User: What surface does this 72-residue minibinder cover on the regulatory protein Cgi121 from Methanocaldococcus jannaschii?

Target: MIIRGIRGARINNEIFNLGLKFQILNADVVATKKHVLHAINQAKTKKPIAKSFWMEILVRASGQRQIHEAIKIIGAKDGNVCLICEDEETFRKIYELIGGEIDDSVLEINEDKERLIREIFKIRGFGNVVERVLEKIALIELKKE

Starting binder: EPNEDTFYLRLALLYAAAEENDDEKLKELMKDIVKSPYIDEMAEFLEEYKDEDPDVAKMKETFDEVVKEVNQ

The predicted pose of the binder on its target:
């Protein structure tokens, strides 16, 4: 499983024709690689909400049970992205289409990103934002409907 | 045949464009969808959520405009 940050990606319509297995998250909402790794583990081990493993990663990373809300929260857009796939060949094919600079630092927390993540995940109070995000996604099973 | 993953990636891009009020990008994305096998799936999604989400309502307006243009 490959997980990489990319700065300045542009997602174009050619990506729809690849027929490859991948997921692209909005890195501005990603609370480090640890957040993504926990979402992948849940997608492997929990009762699926989505029909696709790759969509399940997105749903789990969002902390939402409704797929369209998950996409709205952490779905890909131009700029900083997190690319997730199984092998180097898939990674290279997608990277050739979306461009940008491979830069895992886009996955790390900074002041502006922490503020956005706290707003999106509705994290109140003190404490490490990464740990609070992990709690939110771990508790998705307790959210009903 | 429609692929769930590519449909949802298209939806992510539509949300981004709607949120940014990028009407040109919305129209570009919808022109591609209307010519694709996903047109019915998109129509169903838009109808289901248009009253719940103003971004989806905006997508619906653009979708209807593009469909009308294609049917000319």
């Amino acid at each position: 499983m490959i997980i990489r940050g990319i700065r300045g990606a542009r997602i174009n319509n050619e990506i729809f024709n690849l027929g490859l297995k991948f997921q692209i998250l909005n890195a501005d909402v990603v609370a480090t690689k640890k957040h993504v790794l926990h979402a992948i583990n849940q997608a492997k081990t929990k009762k699926p909400i989505a029909k696709s493993f790759w969509m399940e990663i997105l749903v789990r990373a969002s902390g939402q049970r409704q797929i369209h809300e998950a996409i709205k929260i952490i779905g890909a857009k131009d700029g900083n992205v997190c690319l997730i796939c199984e092998d180097e060949e898939t990674f290279r094919k997608i990277y050739e289409l979306i461009g940008g600079e491979i830069d895992d630092s886009v996955l790390e927390i900074n002041e502006d990103k922490e503020r956005l993540i706290r707003e999106i995940f509705k994290i109140r109070g003190f404490g490490n934002v990464v740990e609070r995000v992990l709690e939110k996604i771990a508790l998705i099973e307790l959210k009903k409907e | 045949e429609p692929n769930e993953d590519t449909f949802y990636l298209r939806l992510a891009l539509l949300y981004a464009a709607a949120e940014e009020n990028d009407d040109e990008k919305l129209k570009e994305l919808m022109k591609d969808i209307v010519k694709s096998p996903y047109i019915d799936e998109m129509a169903e999604f838009l109808e289901e959520y248009k009253d719940e989400d103003p971004d989806v309502a905006k997508m619906k307006e653009t979708f209807d405009e593009v469909v009308k243009e294609v049917n000319q």

Reply: It covers a hydrophobic patch edged with lysines. The binder's first helix lays Leu9 and Leu13 around target Phe16, and Tyr8 against target Met55, Ile67 and Ile71. Later parts of the binder reach target His68 and Lys72. All structures and binding effects described here are computed, not measured. Each round is compared with the baseline, the best design so far.

User: What comes of mutating the binder's glutamate 4 to tryptophan, tyrosine 8 to leucine and aspartate 53 to glutamine?

Reply: Glu4 touches target Lys51 and hydrogen-bonds to the Ser52 backbone, Tyr8 covers its hydrophobic cluster, and loop residue Asp53 pairs with target Lys72. The set is predicted to be very damaging. No reliable pose emerges, possibly because packing and polar anchors go together.

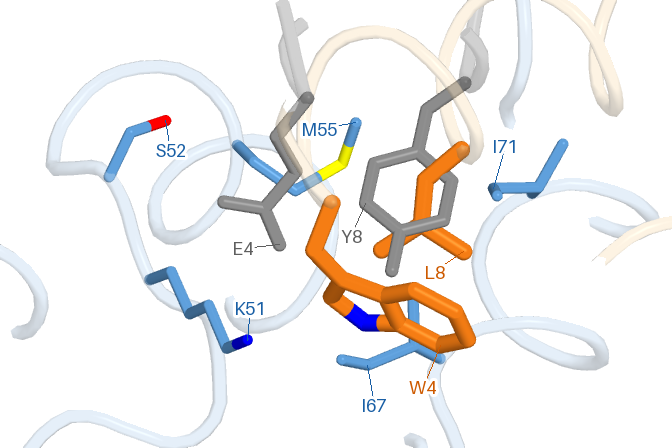
Tyrosine 8 to leucine and glutamate 4 to tryptophan (old gray, new orange), with target Lys51, Met55 and Ile71 in blue. The close-ups each come from a single predicted structure, whose polar contacts are dashed; the discussion ignores those that don't recur across predictions.

User: How about aspartate 5 to tryptophan with threonine 6 to phenylalanine?

Reply: Early in the first helix, Asp5 hydrogen-bonds to target Ser52 and Thr6 rests on target Phe16. The calculation strongly disfavors the pair. The binder's placement becomes uncertain; two large rings may not fit here.

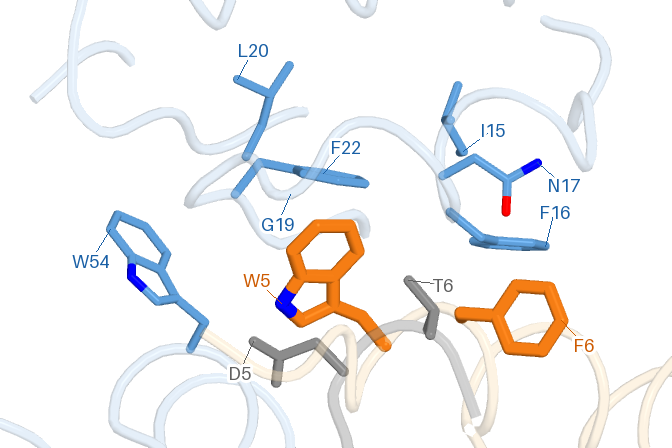
Aspartate 5 to tryptophan and threonine 6 to phenylalanine, with target Phe16, Asn17 and Trp54.

User: And arginine 10 to phenylalanine with leucine 13 to arginine?

Reply: Both original residues lean on target Phe16, and Leu13 also meets target Ile11. These mutations are predicted to be severely damaging, leaving no credible pose. Burying a charge at position 13 is a plausible cause, though it is not tested alone.

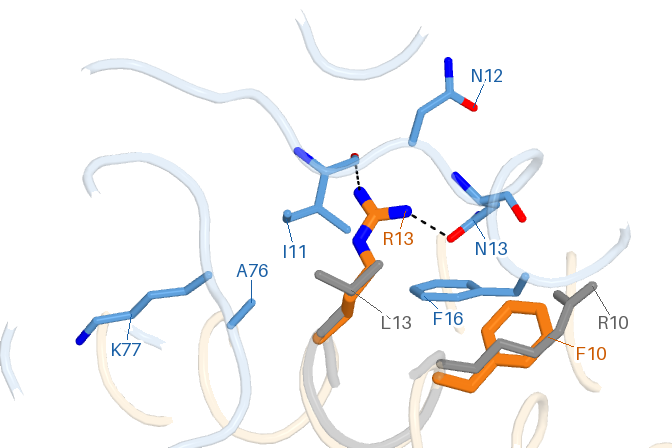
Leucine 13 to arginine and arginine 10 to phenylalanine, with target Ile11 and Phe16.

User: What about aspartate 5 to phenylalanine, aspartate 32 to leucine and tyrosine 49 to threonine?

Reply: Asp5 bonds to target Ser52, Asp32 in the second helix grazes target Asn13 and Phe16, and Tyr49 in the third lies against target His68. This round is heavily disfavored, and no dependable complex forms. Both rounds with an aromatic at position 5 fare badly, hinting that its small polar side chain matters.

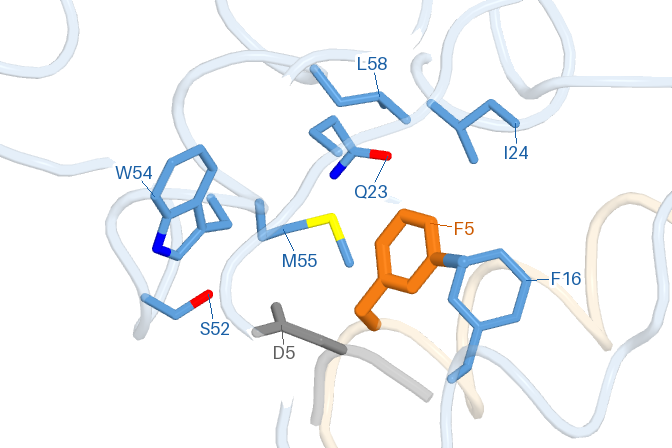
Aspartate 5 to phenylalanine, with target Ser52, Trp54 and Met55.

User: Leucine 9 to phenylalanine, aspartate 32 to threonine and tyrosine 49 to glutamine?

Reply: Leu9 nestles among target Ile15, Phe16 and Phe22, while Asp32 and Tyr49 sit as just described. The prediction is that this is highly damaging, with the pose unresolved. Crowding at position 9 or losing the ring at 49 could contribute.

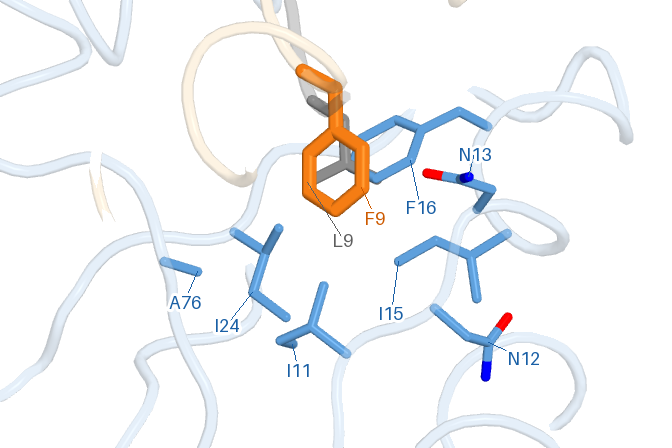
Leucine 9 to phenylalanine, with target Ile11, Ile15 and Phe16.

User: What happens with glutamate 4 to serine and tyrosine 49 to phenylalanine?

Reply: Glu4 holds target Lys51 and Ser52, and Tyr49 meets target His68. The pair is probably disfavored, so the starting design remains the baseline. Phe49 keeps its contact, but Ser4 only brushes Lys51, and binder Leu9 loses target Ile15. Serine may be too short to anchor this end.

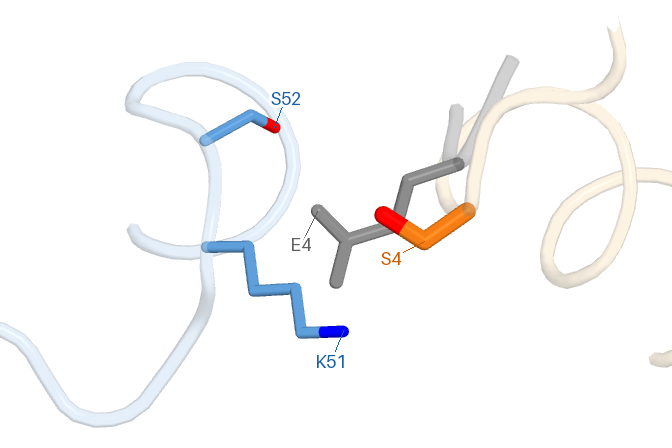
Glutamate 4 to serine, with target Lys51 and Ser52.

User: And arginine 10 to methionine?

Reply: Arg10 lies against target Phe16. The mutation is predicted to be advantageous and enters the baseline. Met10 keeps that contact and binder Asp32 gains a hydrogen bond to target Asn13, although binder Leu11 leaves target Ile71. A flexible, uncharged chain likely suits the aromatic ring better.

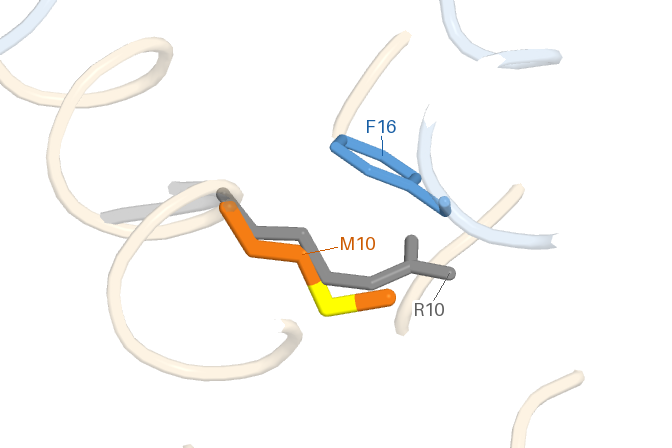
Arginine 10 to methionine, with target Phe16.

User: How do tyrosine 15 to phenylalanine and tyrosine 49 to leucine fare?

Reply: Tyr15 touches target Lys72, and Tyr49 target His68. The pair is predicted to be tolerated without benefit, so the baseline stands. Phe15 adds target His68 and Ile71, and Leu49 retains His68. Packing grows elsewhere too, but binder Glu4 loses its hydrogen bonds to the target backbone, perhaps cancelling the gain.

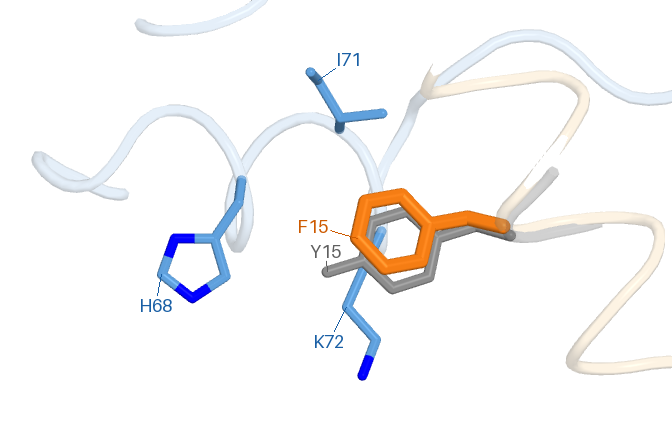
Tyrosine 15 to phenylalanine, with target His68, Ile71 and Lys72.

User: Suppose tyrosine 15 to phenylalanine comes with glutamate 19 to arginine and lysine 60 to leucine?

Reply: In this baseline Tyr15 meets target Lys72, Glu19 skims target Lys77, and Lys60 in the fourth helix has no lasting target contact. The calculation slightly favors the trio, which is carried forward. Phe15 stays on Lys72, and Arg19 hydrogen-bonds to that lysine's backbone. Binder Ala12 and Leu13 gain target Ala76, and binder Leu29 gains target Phe16. These additions may just outweigh losses, including binder Asp55's salt bridge to Lys72.

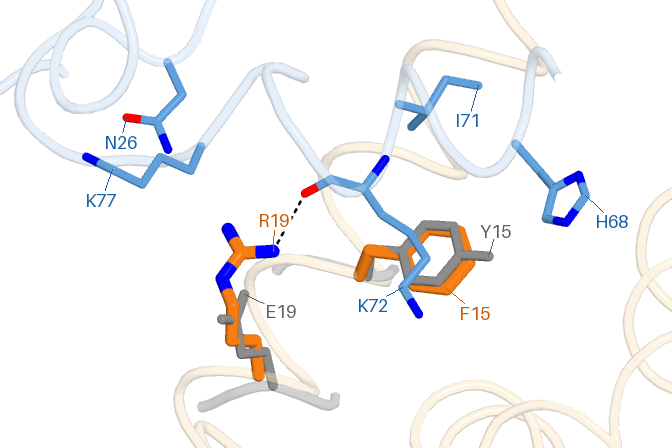
Tyrosine 15 to phenylalanine and glutamate 19 to arginine, with target Lys72 and Lys77.

User: What of leucine 11 to glutamate, leucine 13 to methionine and aspartate 53 to lysine?

Reply: Here Leu11 touches target Ile71, Leu13 meets target Ile11, Phe16 and Ala76, and Asp53 pairs with target Lys72. The combination is predicted to be very damaging, and no trustworthy pose remains. A charge beside Ile71 and repulsion from Lys72 are both plausible causes.

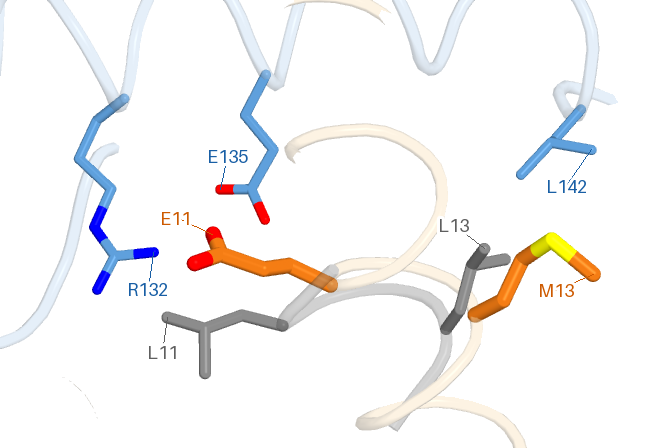
Leucine 13 to methionine and leucine 11 to glutamate, with the old binder overlaid on the new pose and target Arg132, Glu135 and Leu142 drawn.

User: Methionine 10 to phenylalanine, phenylalanine 15 to tyrosine and alanine 16 to asparagine?

Reply: The existing residues contact target Phe16, Lys72 and Lys77, respectively. This round is slightly disfavored and is not kept. Those contacts persist, and Asn16 hydrogen-bonds to the backbone of target Gly75 and Ala76. However, packing on target Ile15 and Ala76 is lost, which may cost more than the new polar contacts return.

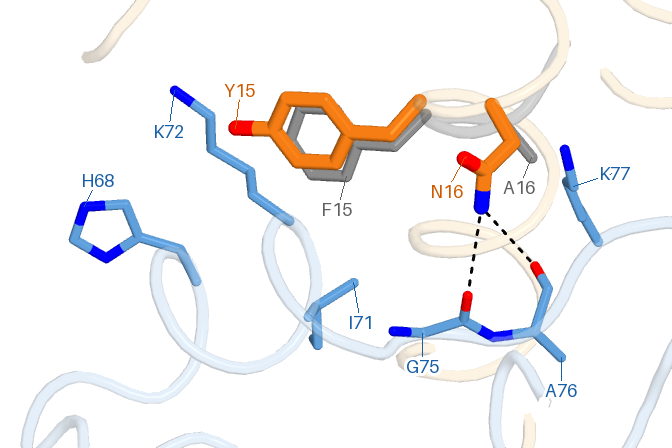
Alanine 16 to asparagine and phenylalanine 15 to tyrosine, with target Lys72, Gly75, Ala76 and Lys77.

User: What about asparagine 3 to aspartate with aspartate 32 to asparagine?

Reply: Asn3, in a loop, makes no consistent target contact, while Asp32 touches and hydrogen-bonds to target Asn13. Predicted to be advantageous, both mutations join the baseline. Asn32 keeps the touch without the bond. Asp3 only grazes target Asn17, but binder Thr6 and Tyr38 gain hydrogen bonds to that residue. Aspartate may stabilize the start of the first helix, though neither mutation is isolated.

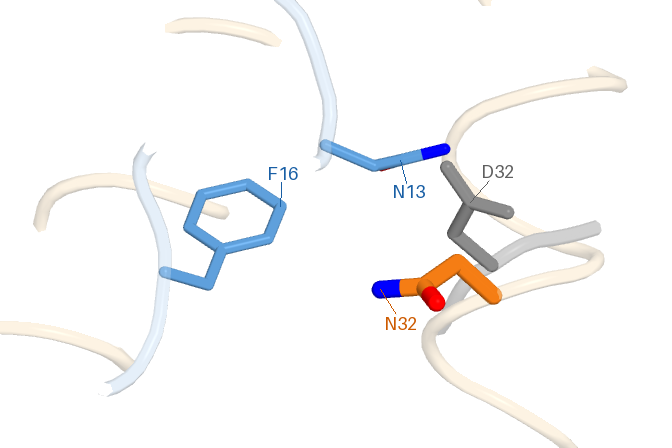
Aspartate 32 to asparagine, with target Asn13 and Phe16.

User: And threonine 6 to alanine, asparagine 32 to aspartate and alanine 57 to glutamate?

Reply: Thr6 contacts target Phe16 and the Asn17 backbone, Asn32 touches target Asn13, and Ala57 has no stable target partner. The calculation disfavors the set, leaving the baseline unchanged. Asp32 regains its hydrogen bond, but Ala6 scarcely reaches Asn17, and binder Leu13 loses target Ala76. Removing threonine's methyl and hydroxyl likely sacrifices both packing and bonding.

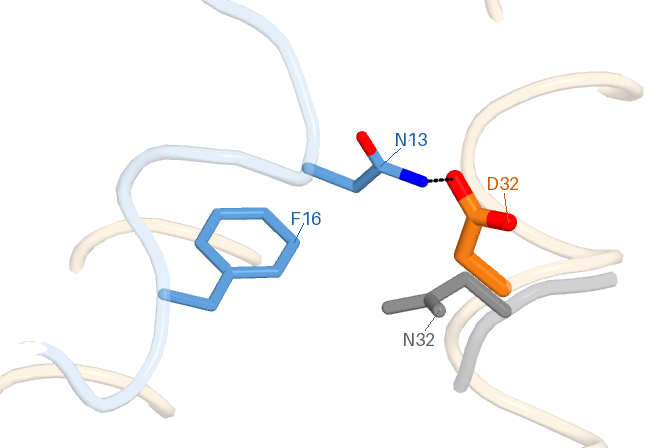
Asparagine 32 to aspartate, with target Asn13 and Phe16.

User: What does glutamate 20 to tyrosine do?

Reply: Glu20 makes only glancing contact with target Lys77. The mutation is predicted to be tolerated but neutral, and is not adopted. Tyr20 is equally peripheral, which may explain the indifference, although binder Thr6 loses its bond to target Asn17.

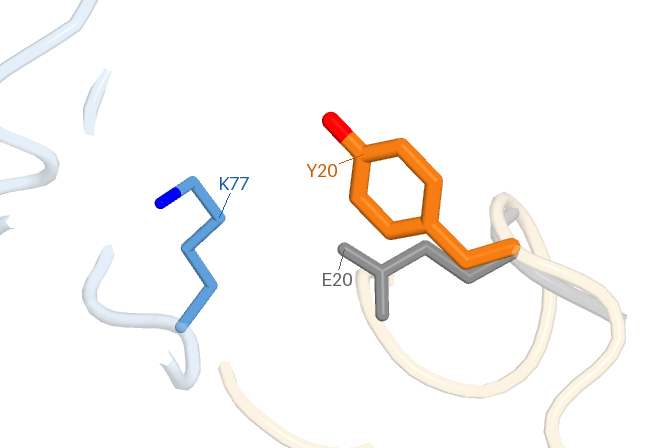
Glutamate 20 to tyrosine, with target Lys77.

User: Which design is best overall?

Reply: The baseline from round twelve: EPDEDTFYLMLALLFAAARENDDEKLKELMKNIVKSPYIDEMAEFLEEYKDEDPDVAKMLETFDEVVKEVNQ

It carries Asp3, Met10, Phe15, Arg19, Asn32 and Leu60. The calculation strongly favors it over the start and models its interface confidently.

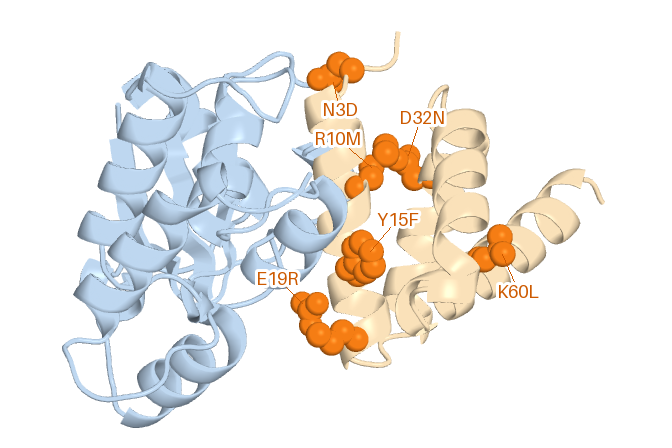
The final complex, with the target pale blue, the binder pale orange and side chains differing from the start as orange spheres.

User: So what does this target want from a binder?

Reply: The predictions favor a helix with a hydrophobic face: Leu9, Met10 and Leu13 around target Phe16, Tyr8 and Leu11 on target Ile71, and small Ala12 and Ala16 against the target's Gly75 to Lys77 loop. Only Met10 has a predicted benefit demonstrated alone. Position 15 accepts either aromatic tried against target Lys72, and position 49 seems to suit a sizeable nonpolar surface beside target His68.

Around that core, the favored design has polar anchors: Glu4 and Asp5 at target Ser52, Thr6 and Tyr38 at target Asn17, Lys25 at target Asp78, and Asp53 and Asp55 at target Lys72. The predictions argue against charges at binder positions 11 and 13, bulky rings at 4, 5, 6 and 9, and losing the acid at 53, though each warning rests on mutations made in combination.